The target is an SRPBCC family protein from Bacteroidota.

Target sequence: MGARSTETGQVTNTTDREIVTTRIIEAQRELVWKAFTDPKALAQWYGPNGFKLTTKVFEFEEGGDWIFVMHSPDGRDYPNWVQFRTITRPARIMHDHGADEGEVMFRAEITFDDLGDRTRVTLRSVFSTKEALEVVVREHGAVEGAKQTLARLDEYLKQIRNNG

Starting antibody Fv, numbered sequentially along each chain: VH: EVKLQESGGGLVQPGGSLKLSCATSGFAFDFYYMYWVRQTPEKRLEWVAYITDEGGSPYYPDTVKGRFTISRDNAKNTLYLQMSRLKSEDTAMYYCARGVFGRGLAYWGQGTTVTVSS VL: DIVLTQSPSSLSASLGDTITITCHASQNVGKNLSWYQQKPGNIPKLLIYKASYLFTGVPSRFSGSGSGTGFTLTISSLQPEDIATYYCQQNYKNTVTFGGGTKLEIK

Computed backbone of the complex, before any changes:
Amino acid sequence: MGARSTETGQVTNTTDREIVTTRIIEAQRELVWKAFTDPKALAQWYGPNGFKLTTKVFEFEEGGDWIFVMHSPDGRDYPNWVQFRTITRPARIMHDHGADEGEVMFRAEITFDDLGDRTRVTLRSVFSTKEALEVVVREHGAVEGAKQTLARLDEYLKQIRNNG
Amino acid sequence: EVKLQESGGGLVQPGGSLKLSCATSGFAFDFYYMYWVRQTPEKRLEWVAYITDEGGSPYYPDTVKGRFTISRDNAKNTLYLQMSRLKSEDTAMYYCARGVFGRGLAYWGQGTTVTVSS
Amino acid sequence: DIVLTQSPSSLSASLGDTITITCHASQNVGKNLSWYQQKPGNIPKLLIYKASYLFTGVPSRFSGSGSGTGFTLTISSLQPEDIATYYCQQNYKNTVTFGGGTKLEIK
Repeated sequence: MGARSTETGQVTNTTDREIVTTRIIEAQRELVWKAFTDPKALAQWYGPNGFKLTTKVFEFEEGGDWIFVMHSPDGRDYPNWVQFRTITRPARIMHDHGADEGEVMFRAEITFDDLGDRTRVTLRSVFSTKEALEVVVREHGAVEGAKQTLARLDEYLKQIRNNG
Repeated sequence: EVKLQESGGGLVQPGGSLKLSCATSGFAFDFYYMYWVRQTPEKRLEWVAYITDEGGSPYYPDTVKGRFTISRDNAKNTLYLQMSRLKSEDTAMYYCARGVFGRGLAYWGQGTTVTVSS
Repeated sequence: DIVLTQSPSSLSASLGDTITITCHASQNVGKNLSWYQQKPGNIPKLLIYKASYLFTGVPSRFSGSGSGTGFTLTISSLQPEDIATYYCQQNYKNTVTFGGGTKLEIK
């Protein structure tokens, strides 16, 4: 660990430009972690209801990329580019997220709290501005989309448990 | 549209000081690492400093450490380079650039010229 | 300090040729290596990052390869607009260094 820079750093309040979504997932943390870190698993559950995804690149490491396309039920394609910043297995993933190469539309933090046989998953997305947040909430249903995504995770993991 | 505009260059005597600014727009400044890179008259590219995103940790090569200070004002979307004890070998075109963790420098300003001459 | 050594320092080639430029790092930098093109009078432009990722809008005749200490930029089907100086750059950990450049001319 290098020298601390926190004595000279700034702390930014982001509460007016973030979305926080939490769900208790009916699975042990290691299984939840695997569902977030395996591109075959992500293709089964990730995204709002009715969306499918196609992964082009998945490099799960600090500095790695996840490049994918979300396919909406109405036939539109949405490019996505995730840039992994911090990975603390099995408790935390932080990444930047945008549509295009090098773009950061929001910064996301995913935390996995161990509740024994269950896991509390928290998705925290920090947007560049309050206005950017308002657009995605109003025009793209970002709050409901995040809830649906975690619900699909829970269902996916229940199906794996039943098939096993 | 991502825009980077450097200013503050000029002619300065050895031992002098100069402060460069880079005004930015078109992106969420506090999400990005910011860089100063200079190009010497011999066309060598040399990294001068970078500063990490929101928290603002600065990094320097040994050639300028202790003489140059990089800083950022996230409220003004502006990057700075304070240069002190300038030497003739500091003569260069100084570019401001935007970076992302683990990547190359895709966005550069047009540069500002610093000439250190007696 | 991580030193990057580019070879050759200058190169003359014909239109349509395929050429290669190499960059050797004095220490293992993994895939933390980028390539830039600088045409006369212009600012540097990013071509490739993470050793082999082609930056958006860069023609597919540019490609990069390598890891660790040895890296290659390949330009196929050389065009007149490829007259430029090419630089490699590493960004391993908290340091950044550039190679000395390779000047490409079309004969």

All structures and binding changes described here are computational predictions, not laboratory measurements.

## Step 1: VH 31 and VL 55

The starting design, the first baseline, receives VH p.Phe31Met and VL p.Phe55Arg. VH Phe31 lies against target Val104, Phe106, Arg107 and Val126 to Ser128, while VL Phe55 touches target Glu101. The modelled interaction is essentially unchanged, and neither substitution is kept. Methionine retains these partners except Phe106, suggesting that a flexible nonpolar chain can stand in for the ring. The arginine makes no steady contact.

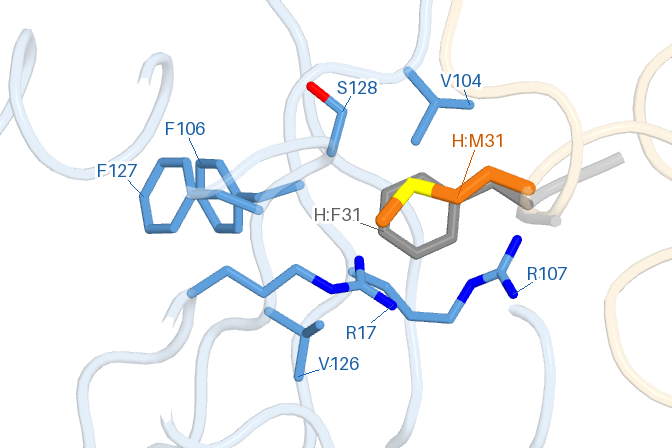
VH p.Phe31Met, with the old side chain gray, the new one orange, and target residues including Val104, Phe106 and Arg107 blue. Dashes in these pictures mark polar contacts in a single prediction; some don't hold up in repeat predictions, and the text doesn't count them.

## Step 2: VH 31 and 103

VH p.Phe31Ile changes the same ring, and VH p.Arg103Glu replaces an arginine that pairs with target Asp65 and touches Trp81 and Gln83. The calculation strongly disfavors the pair. No reliable binding arrangement emerges. Repulsion between glutamate and Asp65 is plausible, but cannot be separated from the effect of isoleucine.

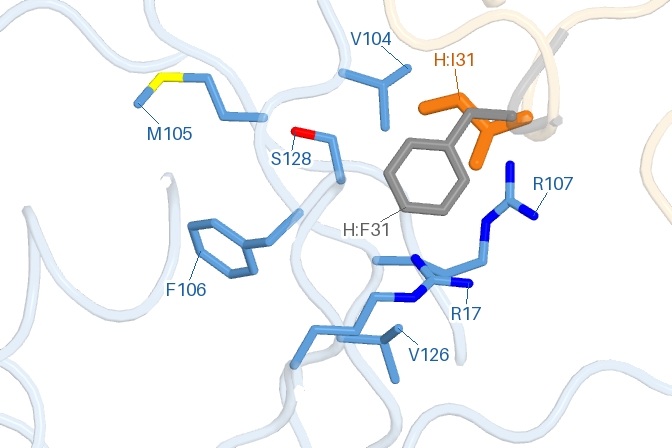
VH p.Phe31Ile, superimposed on the baseline pose, near target Val104, Phe106 and Arg107.

## Step 3: VH 31 and VL 55

VH p.Phe31Thr and VL p.Phe55Trp replace the rings beside target Val104 and Glu101, respectively. The variant is a much poorer predicted binder. It cannot be placed confidently on the target. Threonine may be too small and polar for its site, although the tryptophan could also contribute.

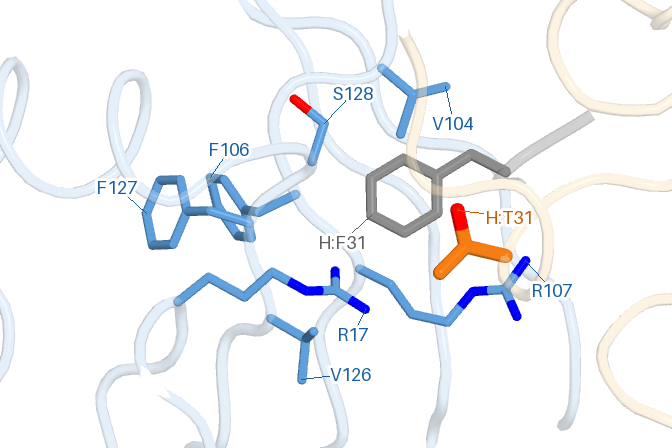
VH p.Phe31Thr with target Val104, Phe106 and Phe127.

## Step 4: VH 32

VH p.Tyr32Gln replaces a tyrosine that rests on target Val104 and hydrogen bonds to its backbone. The modelled interaction gets much weaker. No dependable pose remains to inspect, but glutamine probably cannot reproduce the combination of a flat ring and a precisely placed hydroxyl.

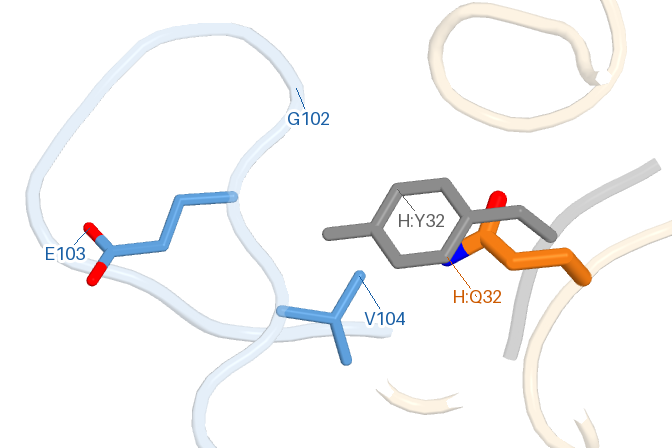
VH p.Tyr32Gln beside target Gly102, Glu103 and Val104.

## Step 5: VH 30

VH p.Asp30Asn neutralizes a residue that forms a salt bridge with target Arg17. The substitution is computed to be favorable and enters the baseline. Asparagine instead contacts target Ser128 and hydrogen bonds to its backbone, possibly because an amide can donate a bond that a carboxylate cannot. Elsewhere, VH Arg98 gains a salt bridge to target Glu103, while VL Lys50 loses its bridge to target Glu59.

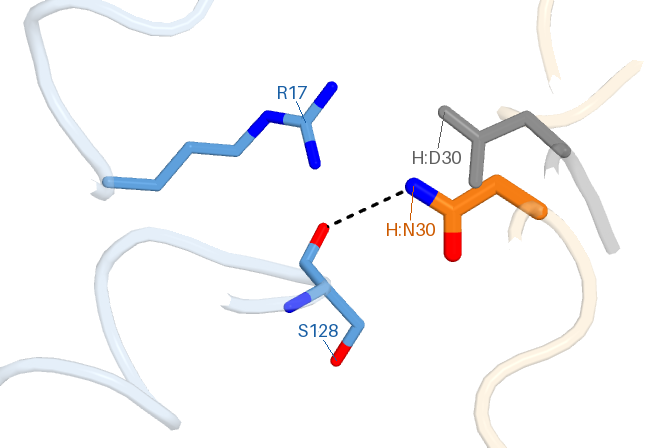
VH p.Asp30Asn with target Arg17 and Ser128.

## Step 6: VH 54

VH p.Glu54Gly removes a side chain that pairs with target Arg17 and Arg107 in the new baseline. The result is a poorer predicted binder. Glycine only grazes target Gln10, and the loss of negative charge beside the arginines is the likely cost.

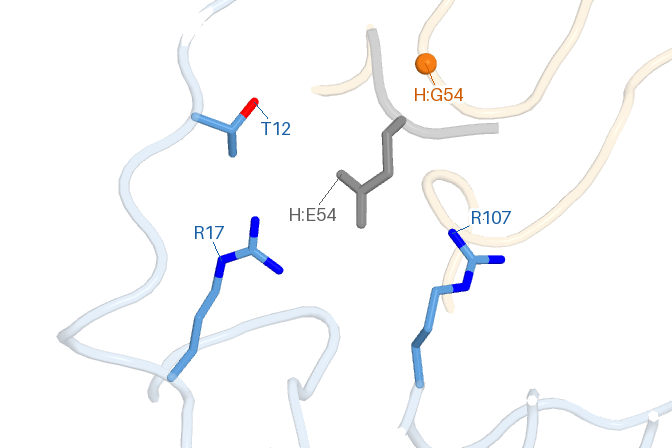
VH p.Glu54Gly near target Thr12, Arg17 and Arg107.

## Step 7: VH 28 and 32

VH p.Ala28His accompanies VH p.Tyr32Trp. The alanine brushes target Val104 and Ser128, and the tyrosine bonds to the Val104 backbone. This combination is computed to be highly unfavorable. Histidine hydrogen bonds to Ser128, while tryptophan touches target Gly102 and Val104 without the backbone bond, and the binder shifts. The larger ring may fit badly, though neither substitution is tested alone.

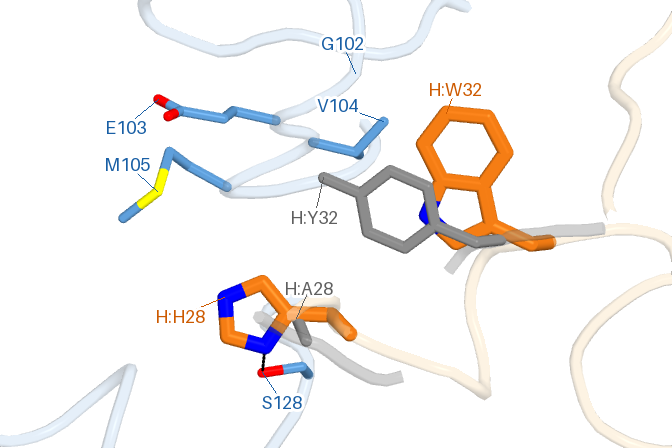
VH p.Tyr32Trp and VH p.Ala28His with target Gly102, Val104 and Ser128.

## Step 8: VH 31

VH p.Phe31Tyr adds a hydroxyl to the ring lying against target Val104 to Arg107, Phe127 and Ser128. The modelled interaction becomes far weaker. Tyrosine keeps most ring contacts and bonds to target Arg17 and the Val126 backbone. However, its backbone bond to Arg107 disappears, and VH Asn30 loses its hold on Ser128. Accommodating the hydroxyl seems to disturb the loop.

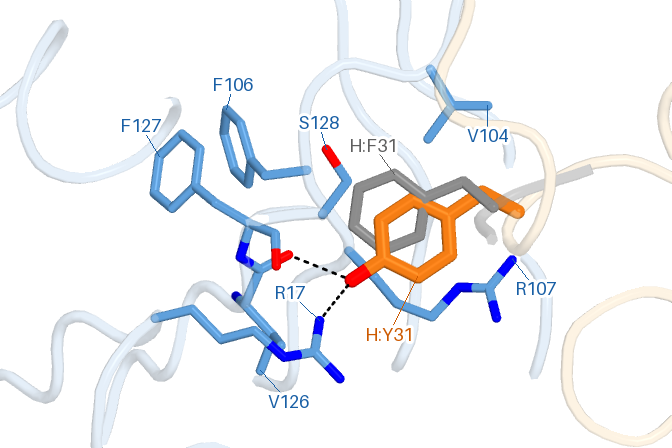
VH p.Phe31Tyr among target Arg17, Arg107, Val126 and Ser128.

## Step 9: VH 100

VH p.Val100Leu lengthens a side chain that touches target Trp81 and Gly102. The calculation favors the substitution, which is carried forward. Leucine keeps both partners and also reaches target Val104, probably filling the nonpolar space more completely. New hydrogen bonds link VH Tyr32 to the target Gly102 backbone and VH Arg103 to target Gln83.

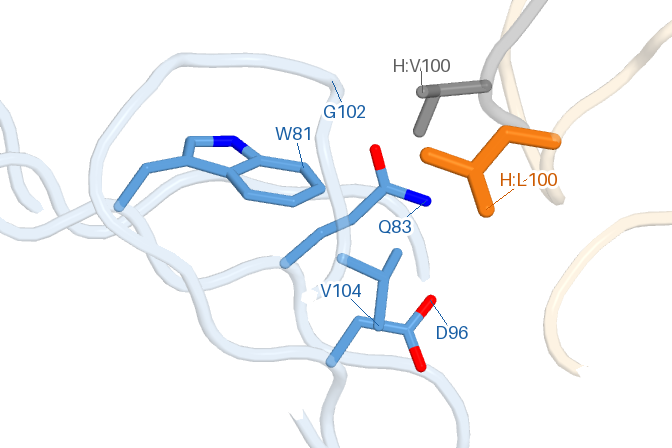
VH p.Val100Leu with target Trp81, Gly102 and Val104.

## Step 10: VH 101

VH p.Phe101Leu alters a residue that leans on target Gly63 and Arg85 and bonds through its backbone to Gln83. Predicted binding is about the same, so the baseline stands. Leucine preserves only the backbone bond, which suggests that the aromatic contacts contribute little.

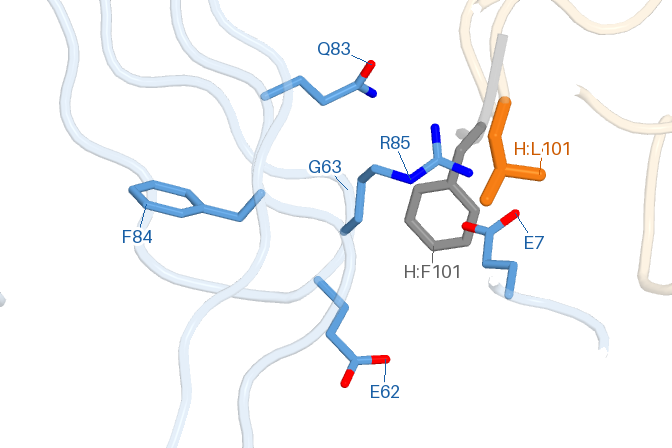
VH p.Phe101Leu near target Gly63, Gln83 and Arg85.

## Step 11: VL 49

VL p.Tyr49Phe removes the hydroxyl from a framework residue that hydrogen bonds to target Glu101. It is strongly disfavored by the calculation. The ring now lies against target Trp81 and Glu101 in a shifted pose, and VH Glu54 loses its salt bridge to target Arg17. The hydroxyl may help orient the binder, but its bond also disappears in step 10 without penalty, so that loss alone is an incomplete explanation.

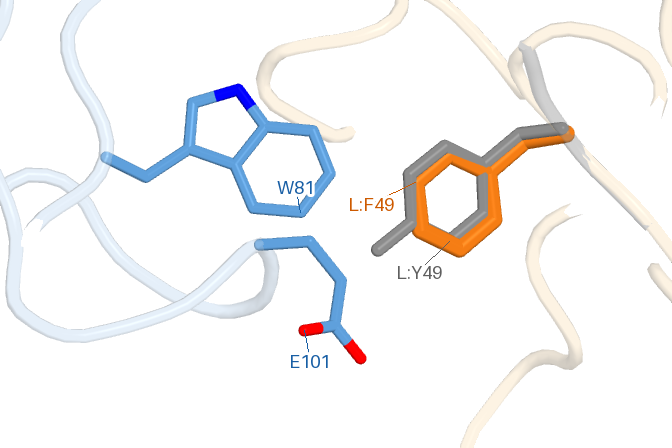
VL p.Tyr49Phe beside target Trp81 and Glu101, with the old binder superimposed on the new pose.

## Step 12: VH 55

VH p.Gly55Glu adds an acidic side chain where glycine skims target Thr12. The computed effect is neutral, and glycine stays. Glutamate hydrogen bonds to Thr12 and touches target Thr6, but these contacts apparently offer little net benefit.

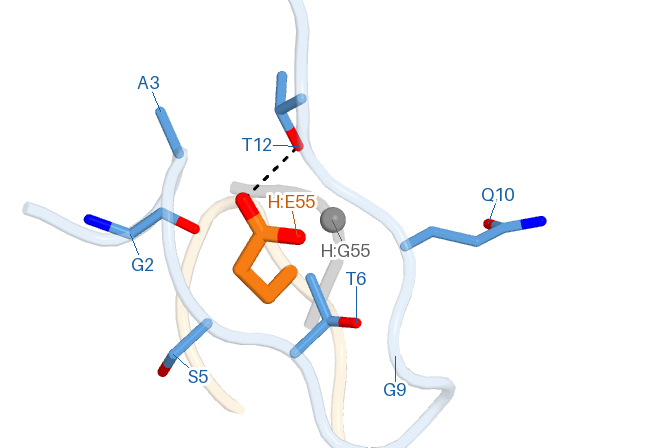
VH p.Gly55Glu with target Thr6, Gln10 and Thr12.

## Step 13: VH 56

VH p.Gly56Ile enlarges a residue with no persistent target contact. The modelled interaction holds level, and the substitution is dropped. Isoleucine also finds no steady partner, which probably explains the indifference.

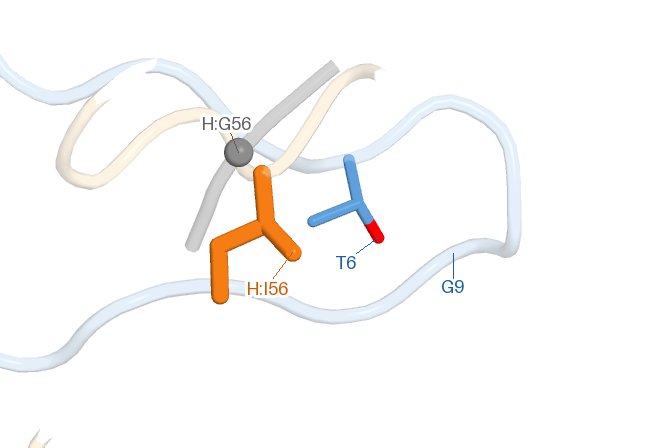
VH p.Gly56Ile near target Thr6 and Gly9.

## Step 14: VH 55 and VL 53

VH p.Gly55Glu, near target Thr12, returns with VL p.Tyr53Ser, which replaces a hydrogen bond partner of target Glu59. The calculation shows no clear preference, leaving the baseline intact. Glutamate now merely brushes target Thr8 and Gln10, and serine makes no lasting contact. The tyrosine's bond therefore appears dispensable.

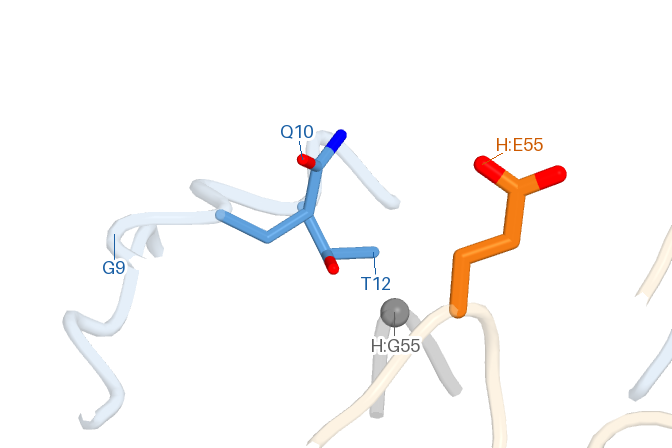
VH p.Gly55Glu with target Gly9, Gln10 and Thr12.

## Step 15: VH 57 and 98

VH p.Ser57Thr is combined with VH p.Arg98Ile. The serine hydrogen bonds to target Gln10, while the arginine pairs with target Glu103 and bonds to the Gly102 backbone. A far poorer predicted binder results. Threonine only grazes target Thr8, isoleucine has no stable contact, and VH Leu100 separates from target Val104. Losing the arginine is a plausible cause, but its share is not isolated.

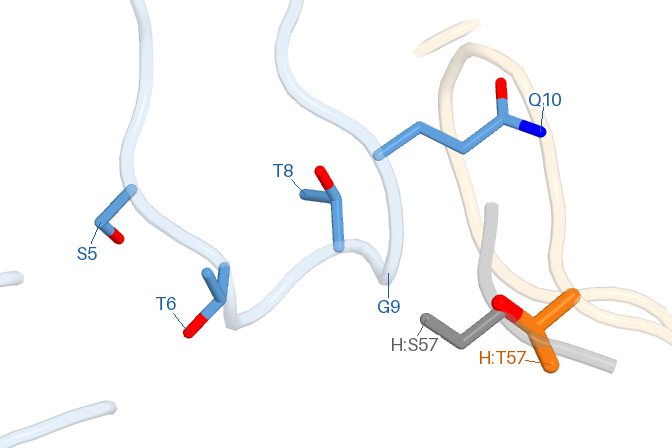
VH p.Ser57Thr near target Thr8 and Gln10.

## Step 16: VH 102 and VL 53

VH p.Gly102Gln and VL p.Tyr53Lys replace a glycine without steady contacts and the tyrosine bonded to target Glu59. The modelled interaction gets stronger, and both are retained. Lysine forms salt bridges with target Glu59 and Asp65, while glutamine lightly touches target Glu62, Gly63 and Gln83. Charge complementarity may explain the gain, although either substitution could contribute.

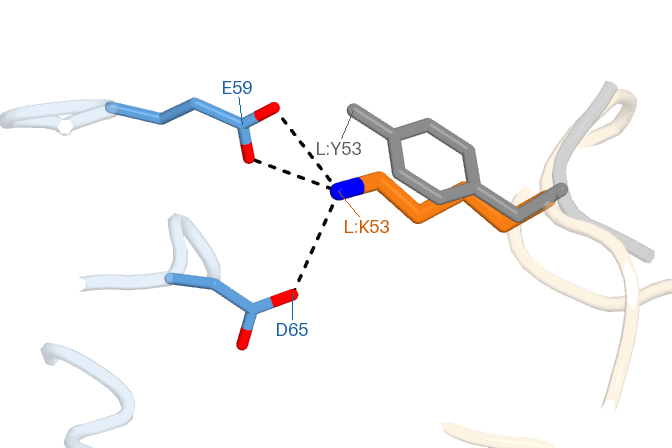
VL p.Tyr53Lys with target Glu59 and Asp65.

## Final design and target preferences

The best design carries VH p.Asp30Asn, VH p.Val100Leu, VH p.Gly102Gln and VL p.Tyr53Lys. It is a much better predicted binder than the starting Fv, with a confidently modelled interface.

Final sequence: VH: EVKLQESGGGLVQPGGSLKLSCATSGFAFNFYYMYWVRQTPEKRLEWVAYITDEGGSPYYPDTVKGRFTISRDNAKNTLYLQMSRLKSEDTAMYYCARGLFQRGLAYWGQGTTVTVSS VL: DIVLTQSPSSLSASLGDTITITCHASQNVGKNLSWYQQKPGNIPKLLIYKASKLFTGVPSRFSGSGSGTGFTLTISSLQPEDIATYYCQQNYKNTVTFGGGTKLEIK

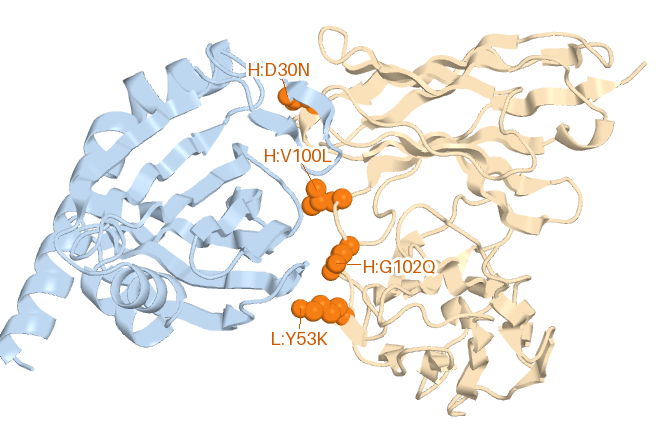
The final complex, with the target pale blue, the binder pale orange and the substituted side chains as orange spheres.

Around target Val104, the predictions favor closely fitted side chains: phenylalanine at VH 31, tyrosine at VH 32 and leucine at VH 100. Nearby, they prefer a neutral amide at VH 30, facing target Ser128. The favored design also matches charges, with acids at VH 53 and 54 facing target Arg17, Arg85 and Arg107. Basic residues at VH 98, VH 103 and VL 53 meet the target's acids, though their support comes from paired substitutions.

The calculations argue against adding a hydroxyl at VH 31, removing it at VL 49, replacing VH Tyr32 or stripping the acid from VH 54. Pairs that put a beta-branched residue at VH 31 or remove the arginine at VH 98 or 103 are also disfavored. The substitutions tried at VH 55, 56 and 101 are tolerated but bring no predicted gain.